# Editing a minibinder against a DUF3284 protein

The target was the DUF3284 domain-containing protein of *Ligilactobacillus saerimneri*.

Target sequence: MKLTTRINVSADYLFTRLVDVLLYDILRQTNRALTLNDLEGFEYQTDYGTERVVTRISNVQPGRGYRIDMRDSQGRIKFIERLKLRALRPDQVEVQLCKATSTTWYNPVRWGQELLYRHNLKKMLRTFEYGY

Starting binder sequence: MSFVEFVREKLREIISSKYDRKYYPPNPYKVMLAIIAELKKEGLGSKENIREAIDIFDKSGKVFLEFL

Backbone model:
């Protein structure tokens, strides 16, 4: 999935809000309350029922983006997410979000979940814009 | 008051006192950090209690957006 959109907020504001979502997810998964400075190279394990994956956060560039990948026990990449933010104006940012899921994780149920996720992501970005 | 009721009451207080629902969705990380601080202040900051409080917040439907 690739999403490109423009939001009427600063890049720093949007980055902070998106990082806080990521930090909340890490808190949920690990009970660890990290900060932005803790994210580069951070790894944690998630159990998806019959499959165990390691999530790694990298390429953390304040105000500009980050990368998340998930690898299985054999080190094969199952999921990649790349966020890029480009400041167009002081109060306008272009958001590029690229997500790739391996074909072995792809199924009709995940197709439905992907469509709901895109809708919810756009709603989340609009809500951040509203609260700016 | 039960633990669940305590957590829900603190969530309501933090959201309504710091963030106007009209202008600002809760920042879920900041809200949860505030809840954790309140739990620790009452001597309830065990890992098990923090996990339960996170679960309560997730199930409330307020993690991302009151305005969706």
């Amino acid at each position: 999935m690739k999403l490109t959109t423009r939001i009427n907020v600063s890049a720093d504001y949007l980055f902070t809000r998106l990082v806080d979502v990521l930090l909340y997810d890490i808190l949920r998964q690990t009970n660890r309350a990290l900060t932005l400075n803790d994210l580069e190279g951070f790894e944690y394990q998630t159990d998806y029922g019959t499959e165990r994956v390691v999530t790694r956060i990298s390429n953390v560039q304040p105000g500009r983006g980050y990368r998340i990948d998930m690898r299985d026990s054999q080190g094969r990449i199952k999921f990649i997410e790349r966020l890029k933010l480009r400041a167009l104006r002081p109060d306008q940012v272009e958001v590029q979000l690229c997500k790739a899921t391996s074909t072995t994780w792809y199924n009709p149920v995940r197709w439905g979940q992907e469509l709901l996720y895109r809708h919810n992501l756009k709603k989340m970005l609009r809500t951040f814009e509203y609260g700016y | 008051m039960s633990f669940v009721e305590f957590v829900r009451e603190k969530l309501r207080e933090i959201i309504s006192s710091k963030y106007d629902r009209k202008y600002y969705p809760p920042n879920p990380y900041k809200v949860m950090l505030a809840i954790i601080a309140e739990l620790k202040k009452e001597g309830l900051g065990s890992k098990e209690n923090i996990r339960e409080a996170i679960d309560i917040f997730d199930k409330s439907g307020k993690v991302f957006l009151e305005f969706l």

All structures and effects on binding were predicted by computer, not measured.

## Mutant 1: K22R/M32E/F67M

K22R/M32E/F67M was computed to be unfavorable relative to the parent sequence, meaning the best design so far. Binder Met32 had lain against target Tyr24 and Leu27, and binder Phe67 against target Tyr130, while Lys22 had no lasting partner. The mutant could not be placed reliably. A charge on a nonpolar patch was a plausible cause, although M32E was not tested alone.

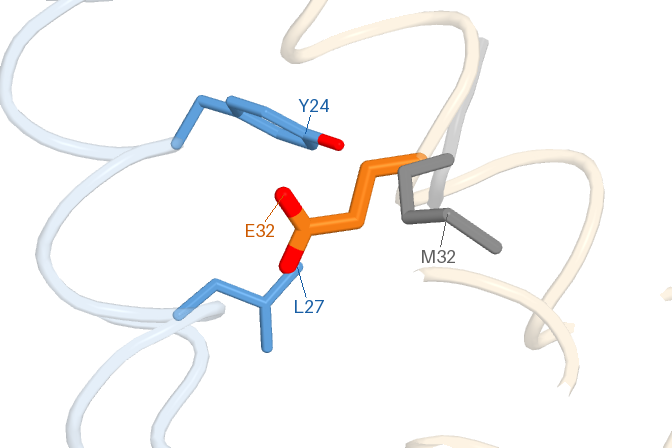
M32E beside target Tyr24 and Leu27, with the old side chain gray, the new one orange and target residues blue. The close-ups each come from a single predicted structure, whose polar contacts are dashed; the description keeps to bonds found in a majority of the models.

## Mutant 2: K30Y/D58W

K30Y/D58W was expected to hurt. Binder Lys30 had only grazed target Asp20, but Asp58 had made a hydrogen bond to target Tyr24 and a salt bridge with target Arg28. Tryptophan offered no negative charge for that arginine, perhaps explaining why no dependable complex emerged.

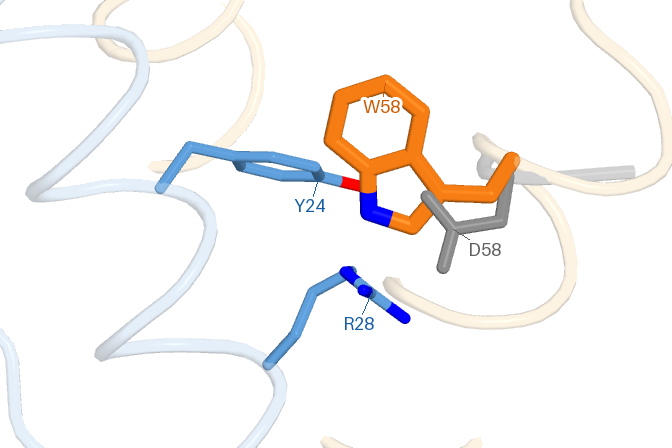
D58W beside target Tyr24 and Arg28.

## Mutant 3: K22V/D58W

With K22V/D58W, the modelled interaction got weaker. Binder Lys22 had no regular contact to lose, yet the binding mode again became uncertain. Suspicion therefore fell on the repeated edit, which removed the carboxylate facing target Tyr24 and Arg28.

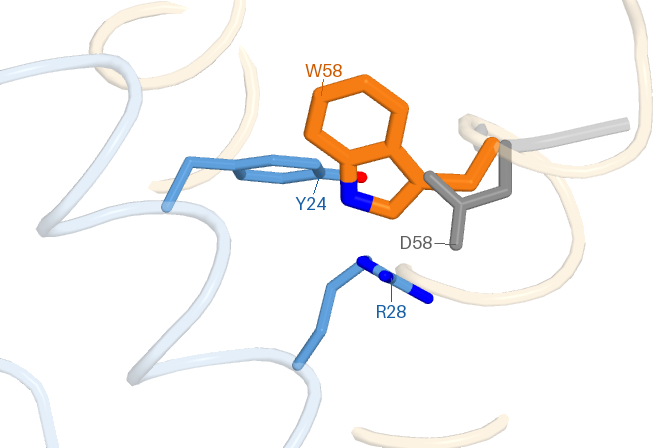
D58W with target Tyr24 and Arg28, overlaid on the parent structure.

## Mutant 4: Y29V/F67T

Y29V/F67T was inferior by the score. Binder Tyr29 had spanned target Asp20, Leu23, Tyr24 and Leu27 and hydrogen-bonded to the backbone of target Leu34. Both it and binder Phe67 gave way to short, branched side chains, and the fit became doubtful. Valine's poor suitability for helices may have contributed.

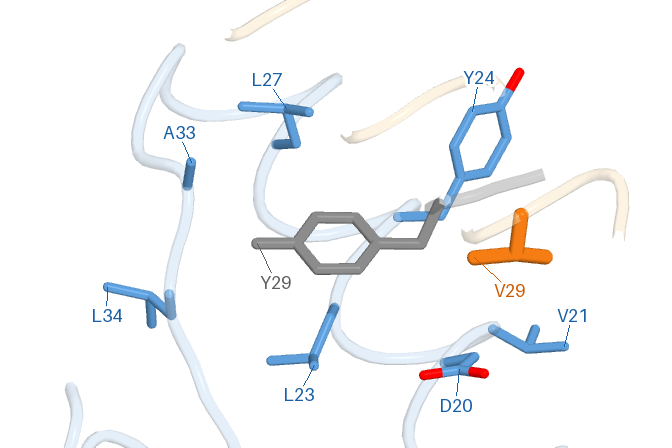
Y29V among target Asp20, Leu23, Tyr24, Leu27 and Leu34.

## Mutant 5: Y23F/V63L

The pair Y23F/V63L was computed to be unfavorable. Binder Tyr23 had brushed target Tyr130 and Gly131, and binder Val63 had rested on target Tyr24. Both edits were conservative, and these contacts did not explain why the mutant lacked a clear placement.

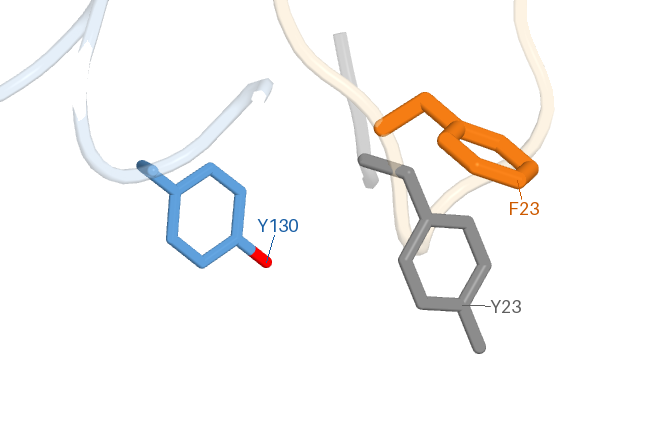
Y23F near target Tyr130.

## Mutant 6: N27W/D58M

The modelled interaction weakened with N27W/D58M. The edits removed the binder amide bonded to target Asp20 and the carboxylate held by target Tyr24 and Arg28. No trustworthy arrangement was found, possibly because the larger, greasier replacements suited these polar partners poorly.

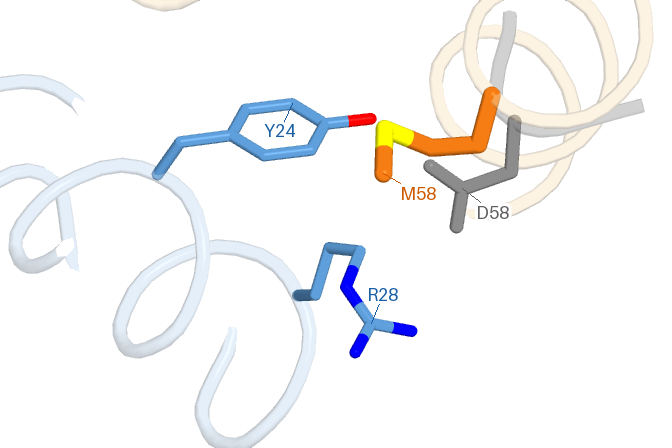
D58M beside target Tyr24 and Arg28.

## Mutant 7: Y23F/Y29F/D58Q

Y23F/Y29F/D58Q was expected to hurt. Binder position 29 lost the hydroxyl able to bond to the backbone of target Leu34, and position 58 lost its charge. Glutamine could still hydrogen-bond but could not form a salt bridge with target Arg28. With the complex unresolved, the three effects could not be separated.

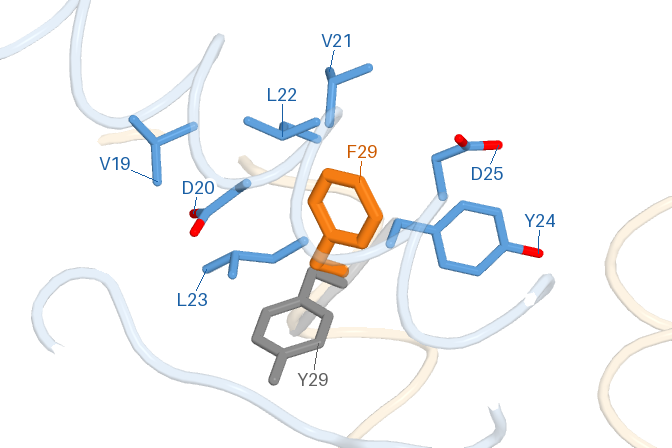
Y29F near target Asp20, Leu23 and Tyr24.

## Mutant 8: V63W/L65N

By the score, V63W/L65N was inferior. Binder Val63 had contacted target Tyr24, whereas Leu65 had scarcely reached target Thr127. The model gave no firm placement; tryptophan may have been too bulky, or asparagine too polar, for this binder loop.

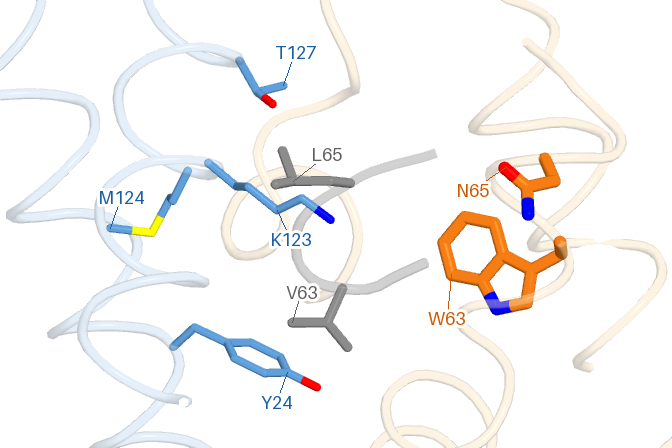
V63W/L65N with target Tyr24, Lys123, Met124 and Thr127.

## Mutant 9: P25D/L33Y

P25D/L33Y was computed to be unfavorable, leaving the starting design as the parent sequence. Binder Pro25 had sat against target Thr127, while Leu33 had only skimmed target Ala33. Exchanging a rigid ring for a charged side chain may have loosened the loop, but the mutant's geometry was too uncertain to tell.

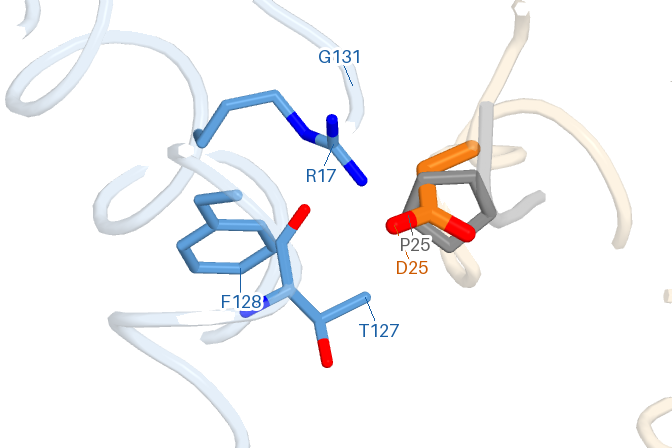
P25D among target Arg17, Thr127, Phe128 and Gly131.

## Mutant 10: Y29N/K47N

With Y29N/K47N, the modelled interaction got much stronger. Binder Asn29 gave up tyrosine's reach to target Leu27 and Leu34 but stayed against Asp20, Leu23 and Tyr24. The binder shifted: Asn29 and Lys30 both made backbone hydrogen bonds to target Asp20, and Asn27 switched its hydrogen bond from that aspartate to target Arg17.

Binder position 47 only grazed target Asn31 before and after. A smaller residue 29 may thus have let the start of the binder's second helix settle against the carboxylate, though neither edit was isolated. Both entered the parent sequence.

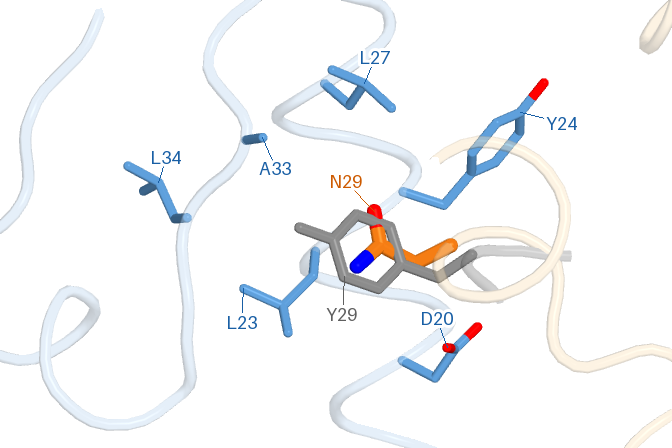
Y29N among target Asp20, Leu23, Tyr24, Leu27, Ala33 and Leu34.

## Mutant 11: R51K/F57Y

R51K/F57Y was expected to hurt considerably. Binder Arg51 had hydrogen-bonded to target Asn31 and the backbone of target Arg28, while binder Phe57 had leaned on target Tyr24. Lysine is less able to bridge two acceptors, but the contacts did not establish why this mild pair left no credible complex.

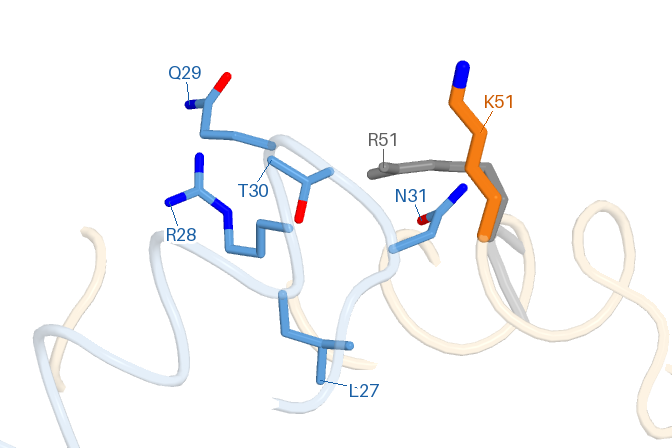
R51K beside target Leu27 through Asn31.

## Mutant 12: I54R/L68D

I54R/L68D was far inferior by the score. Binder Ile54 had nestled against target Leu27 and Arg28, and binder Leu68 against target Val21. Both hydrophobic residues became charged, with a new arginine near the target's own, which plausibly explained the loss of a defined binding mode.

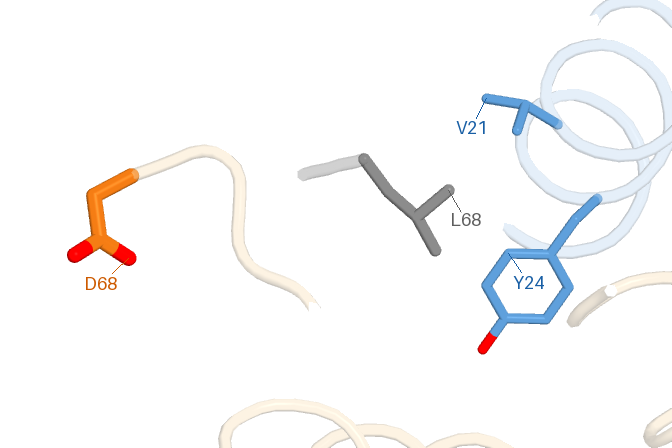
L68D near target Val21 and Tyr24.

## Mutant 13: N29K/L33M

The modelled interaction became much weaker with N29K/L33M. Binder Leu33 had been peripheral, whereas Asn29 had fitted against target Asp20, Leu23 and Tyr24. A long lysine may have spoiled that fit despite the nearby negative charge, though no reliable structure was available to confirm it.

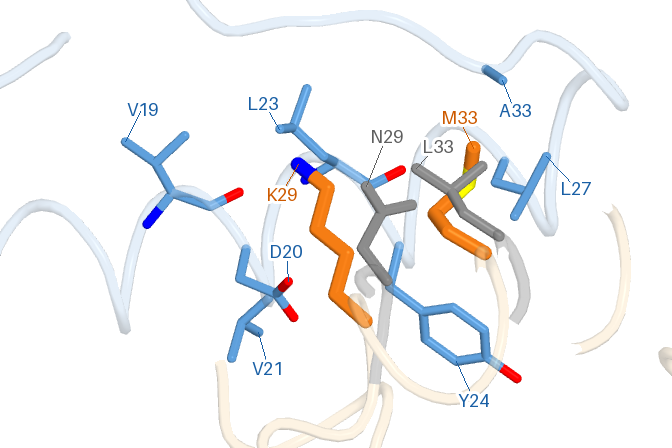
N29K/L33M near target Asp20, Leu23, Tyr24 and Ala33.

## Mutant 14: R21K/F57Y/D58E

R21K/F57Y/D58E was computed to be favorable. Binder Glu58 kept the hydrogen bond to target Tyr24 and the salt bridge with target Arg28, and its longer chain now also lay against both. Binder Tyr57 still met target Tyr24, and position 21 remained without a steady partner. Extra reach with the charge preserved was a possible explanation, and all three edits were carried forward.

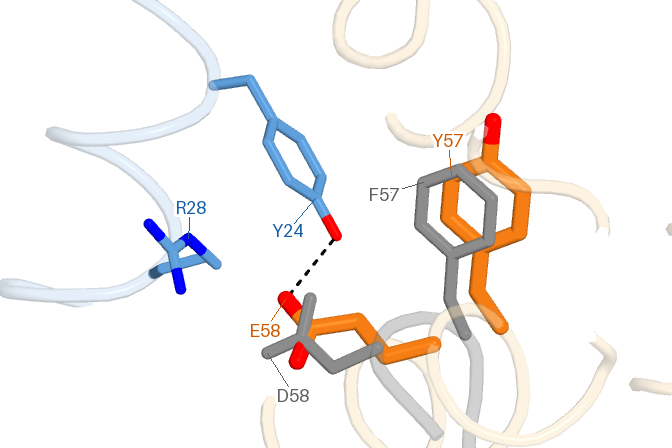
F57Y/D58E beside target Tyr24 and Arg28.

## Mutant 15: L33K/R51K

L33K/R51K was computed to be strongly unfavorable. Binder Leu33 had by now come to rest on target Ala33, and Arg51 still bonded to target Arg28 and Asn31. The mutant's position was indeterminate. Trading a nonpolar contact for a charge may have been costly when the arginine's bonds were also at risk.

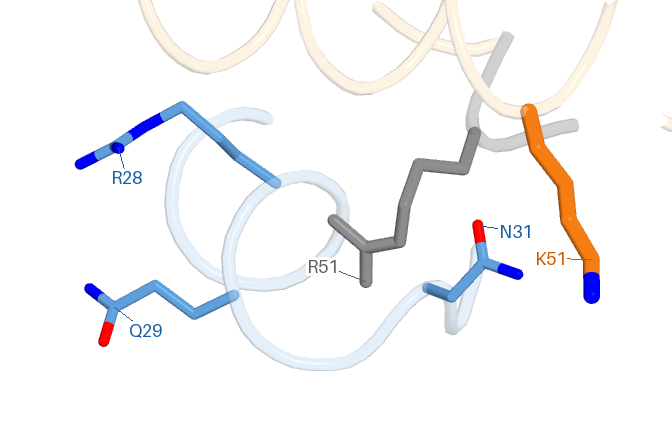
R51K near target Arg28, Gln29 and Asn31.

## Mutant 16: N27P/L65Y

N27P/L65Y was expected to help. Binder Tyr65 retained leucine's contacts with target Val21 and Tyr24 and added a hydrogen bond to target Arg28. Binder Pro27 lost asparagine's contacts with target Arg17 but stayed on Asp20, perhaps stiffening the loop.

Elsewhere, binder Glu66 settled against target Asn120 and Met124, while binder Leu33 and Phe67 left target Ala33 and Asn120, respectively. Both edits joined the parent sequence, their separate contributions unknown.

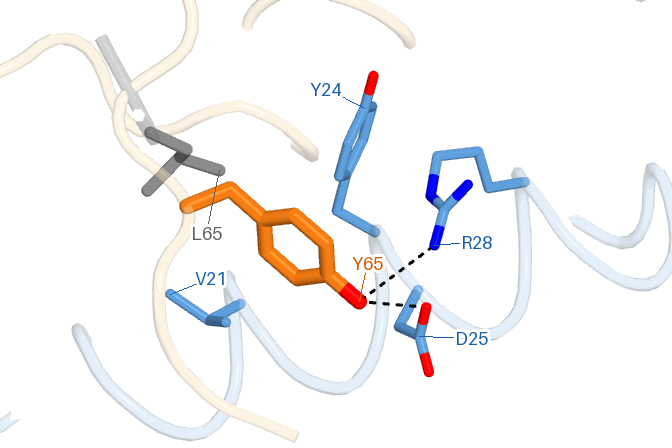
L65Y among target Val21, Tyr24, Asp25 and Arg28.

## Mutant 17: I50H/E66L

By the score, I50H/E66L was far inferior. Binder Ile50 had hardly touched target Asn31, while Glu66 had contacted target Asn120 and Met124. Leucine could in principle have packed there too, so the contacts did not explain the absence of a convincing complex.

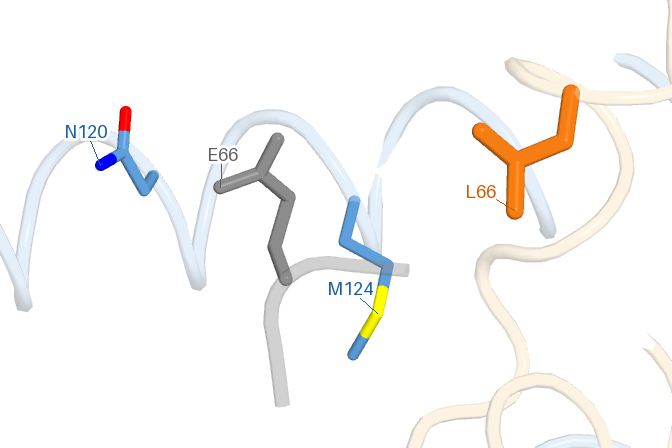
E66L beside target Asn120 and Met124.

## Mutant 18: E58R/E66K

E58R/E66K made the modelled interaction much weaker. Both edits reversed a charge, and the first replaced the salt-bridge partner of target Arg28 with another arginine. Repulsion there was a likely reason that the binder found no settled position.

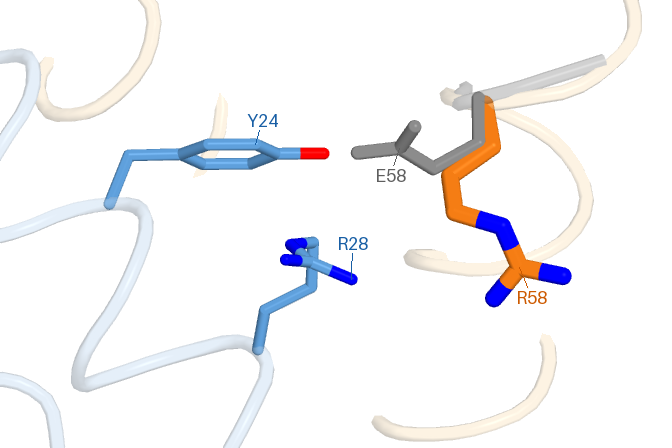
E58R beside target Tyr24 and Arg28.

## Mutant 19: R51K/V63F

R51K/V63F was superior by the score, and both edits were kept. Binder Phe63 presented an aromatic ring to target Tyr24 in place of valine. Binder Lys51 made no lasting contact, but Asn47 took up a hydrogen bond to target Asn31. Binder Tyr65 moved off target Tyr24, bonding to target Arg17 and touching Phe128, while binder Glu66 lost its contacts.

R51K had also appeared in two much inferior mutants, so the accompanying edits and background evidently mattered. Here, at least, the arginine's hydrogen bonds were dispensable.

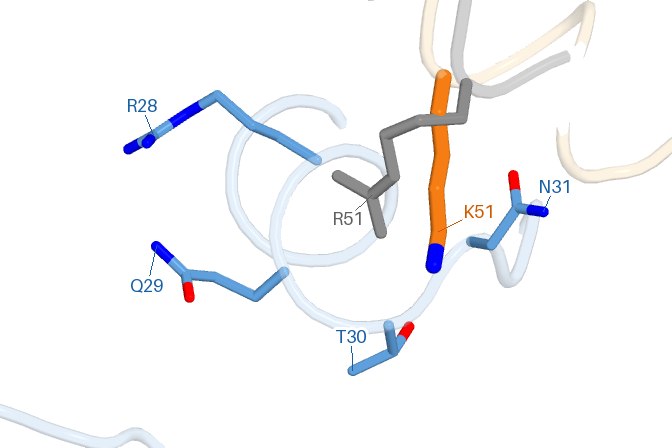
R51K beside target Arg28 through Asn31.

## The final design

Mutant 19 was the best overall and was predicted to bind far better than the start. It carried R21K/N27P/Y29N/K47N/R51K/F57Y/D58E/V63F/L65Y, and its interface was modelled with confidence.

Final binder sequence: MSFVEFVREKLREIISSKYDKKYYPPPPNKVMLAIIAELKKEGLGSNENIKEAIDIYEKSGKFFYEFL

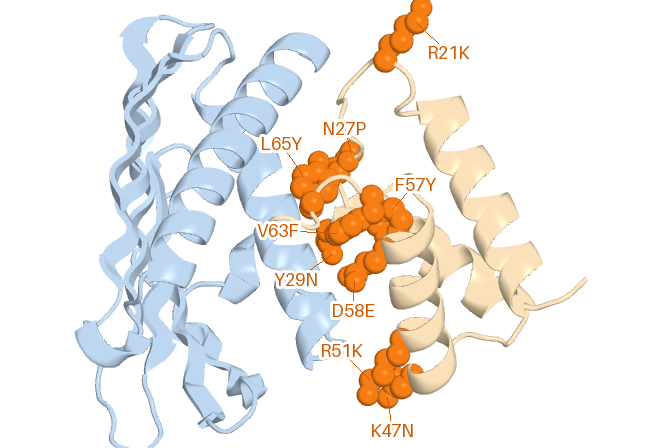
The final complex, with the target pale blue, the binder pale orange and side chains that differ from the start as orange spheres.

## What this target wants from a binder

The predictions favored surrounding target Tyr24 with nonpolar and aromatic side chains, here binder Pro28, Met32, Tyr57 and Phe63. Hydrophobic binder residues also covered its neighbors: Met32 and Ile36 on target Leu27, Ile54 on target Arg28, and Leu68 on target Val21. Binder Pro25, Tyr65 and Phe67 extended the interface over the target's helical surface from Tyr117 to Phe128.

Among polar contacts, they favored an acid at binder position 58, glutamate in the best design, to engage target Tyr24 and Arg28. They also favored a compact asparagine at binder position 29, with backbone hydrogen bonds from positions 29 and 30 to target Asp20. Binder Asn47 and Tyr65 supplied hydrogen bonds to target Asn31 and Arg17.

The changes to avoid appeared to be removing the negative charge at binder position 58, placing valine, phenylalanine or lysine at 29, and putting charges at the nonpolar positions 25, 32, 33, 54 and 68. Each of these came paired with other edits, so the warnings remained inferences from the predictions.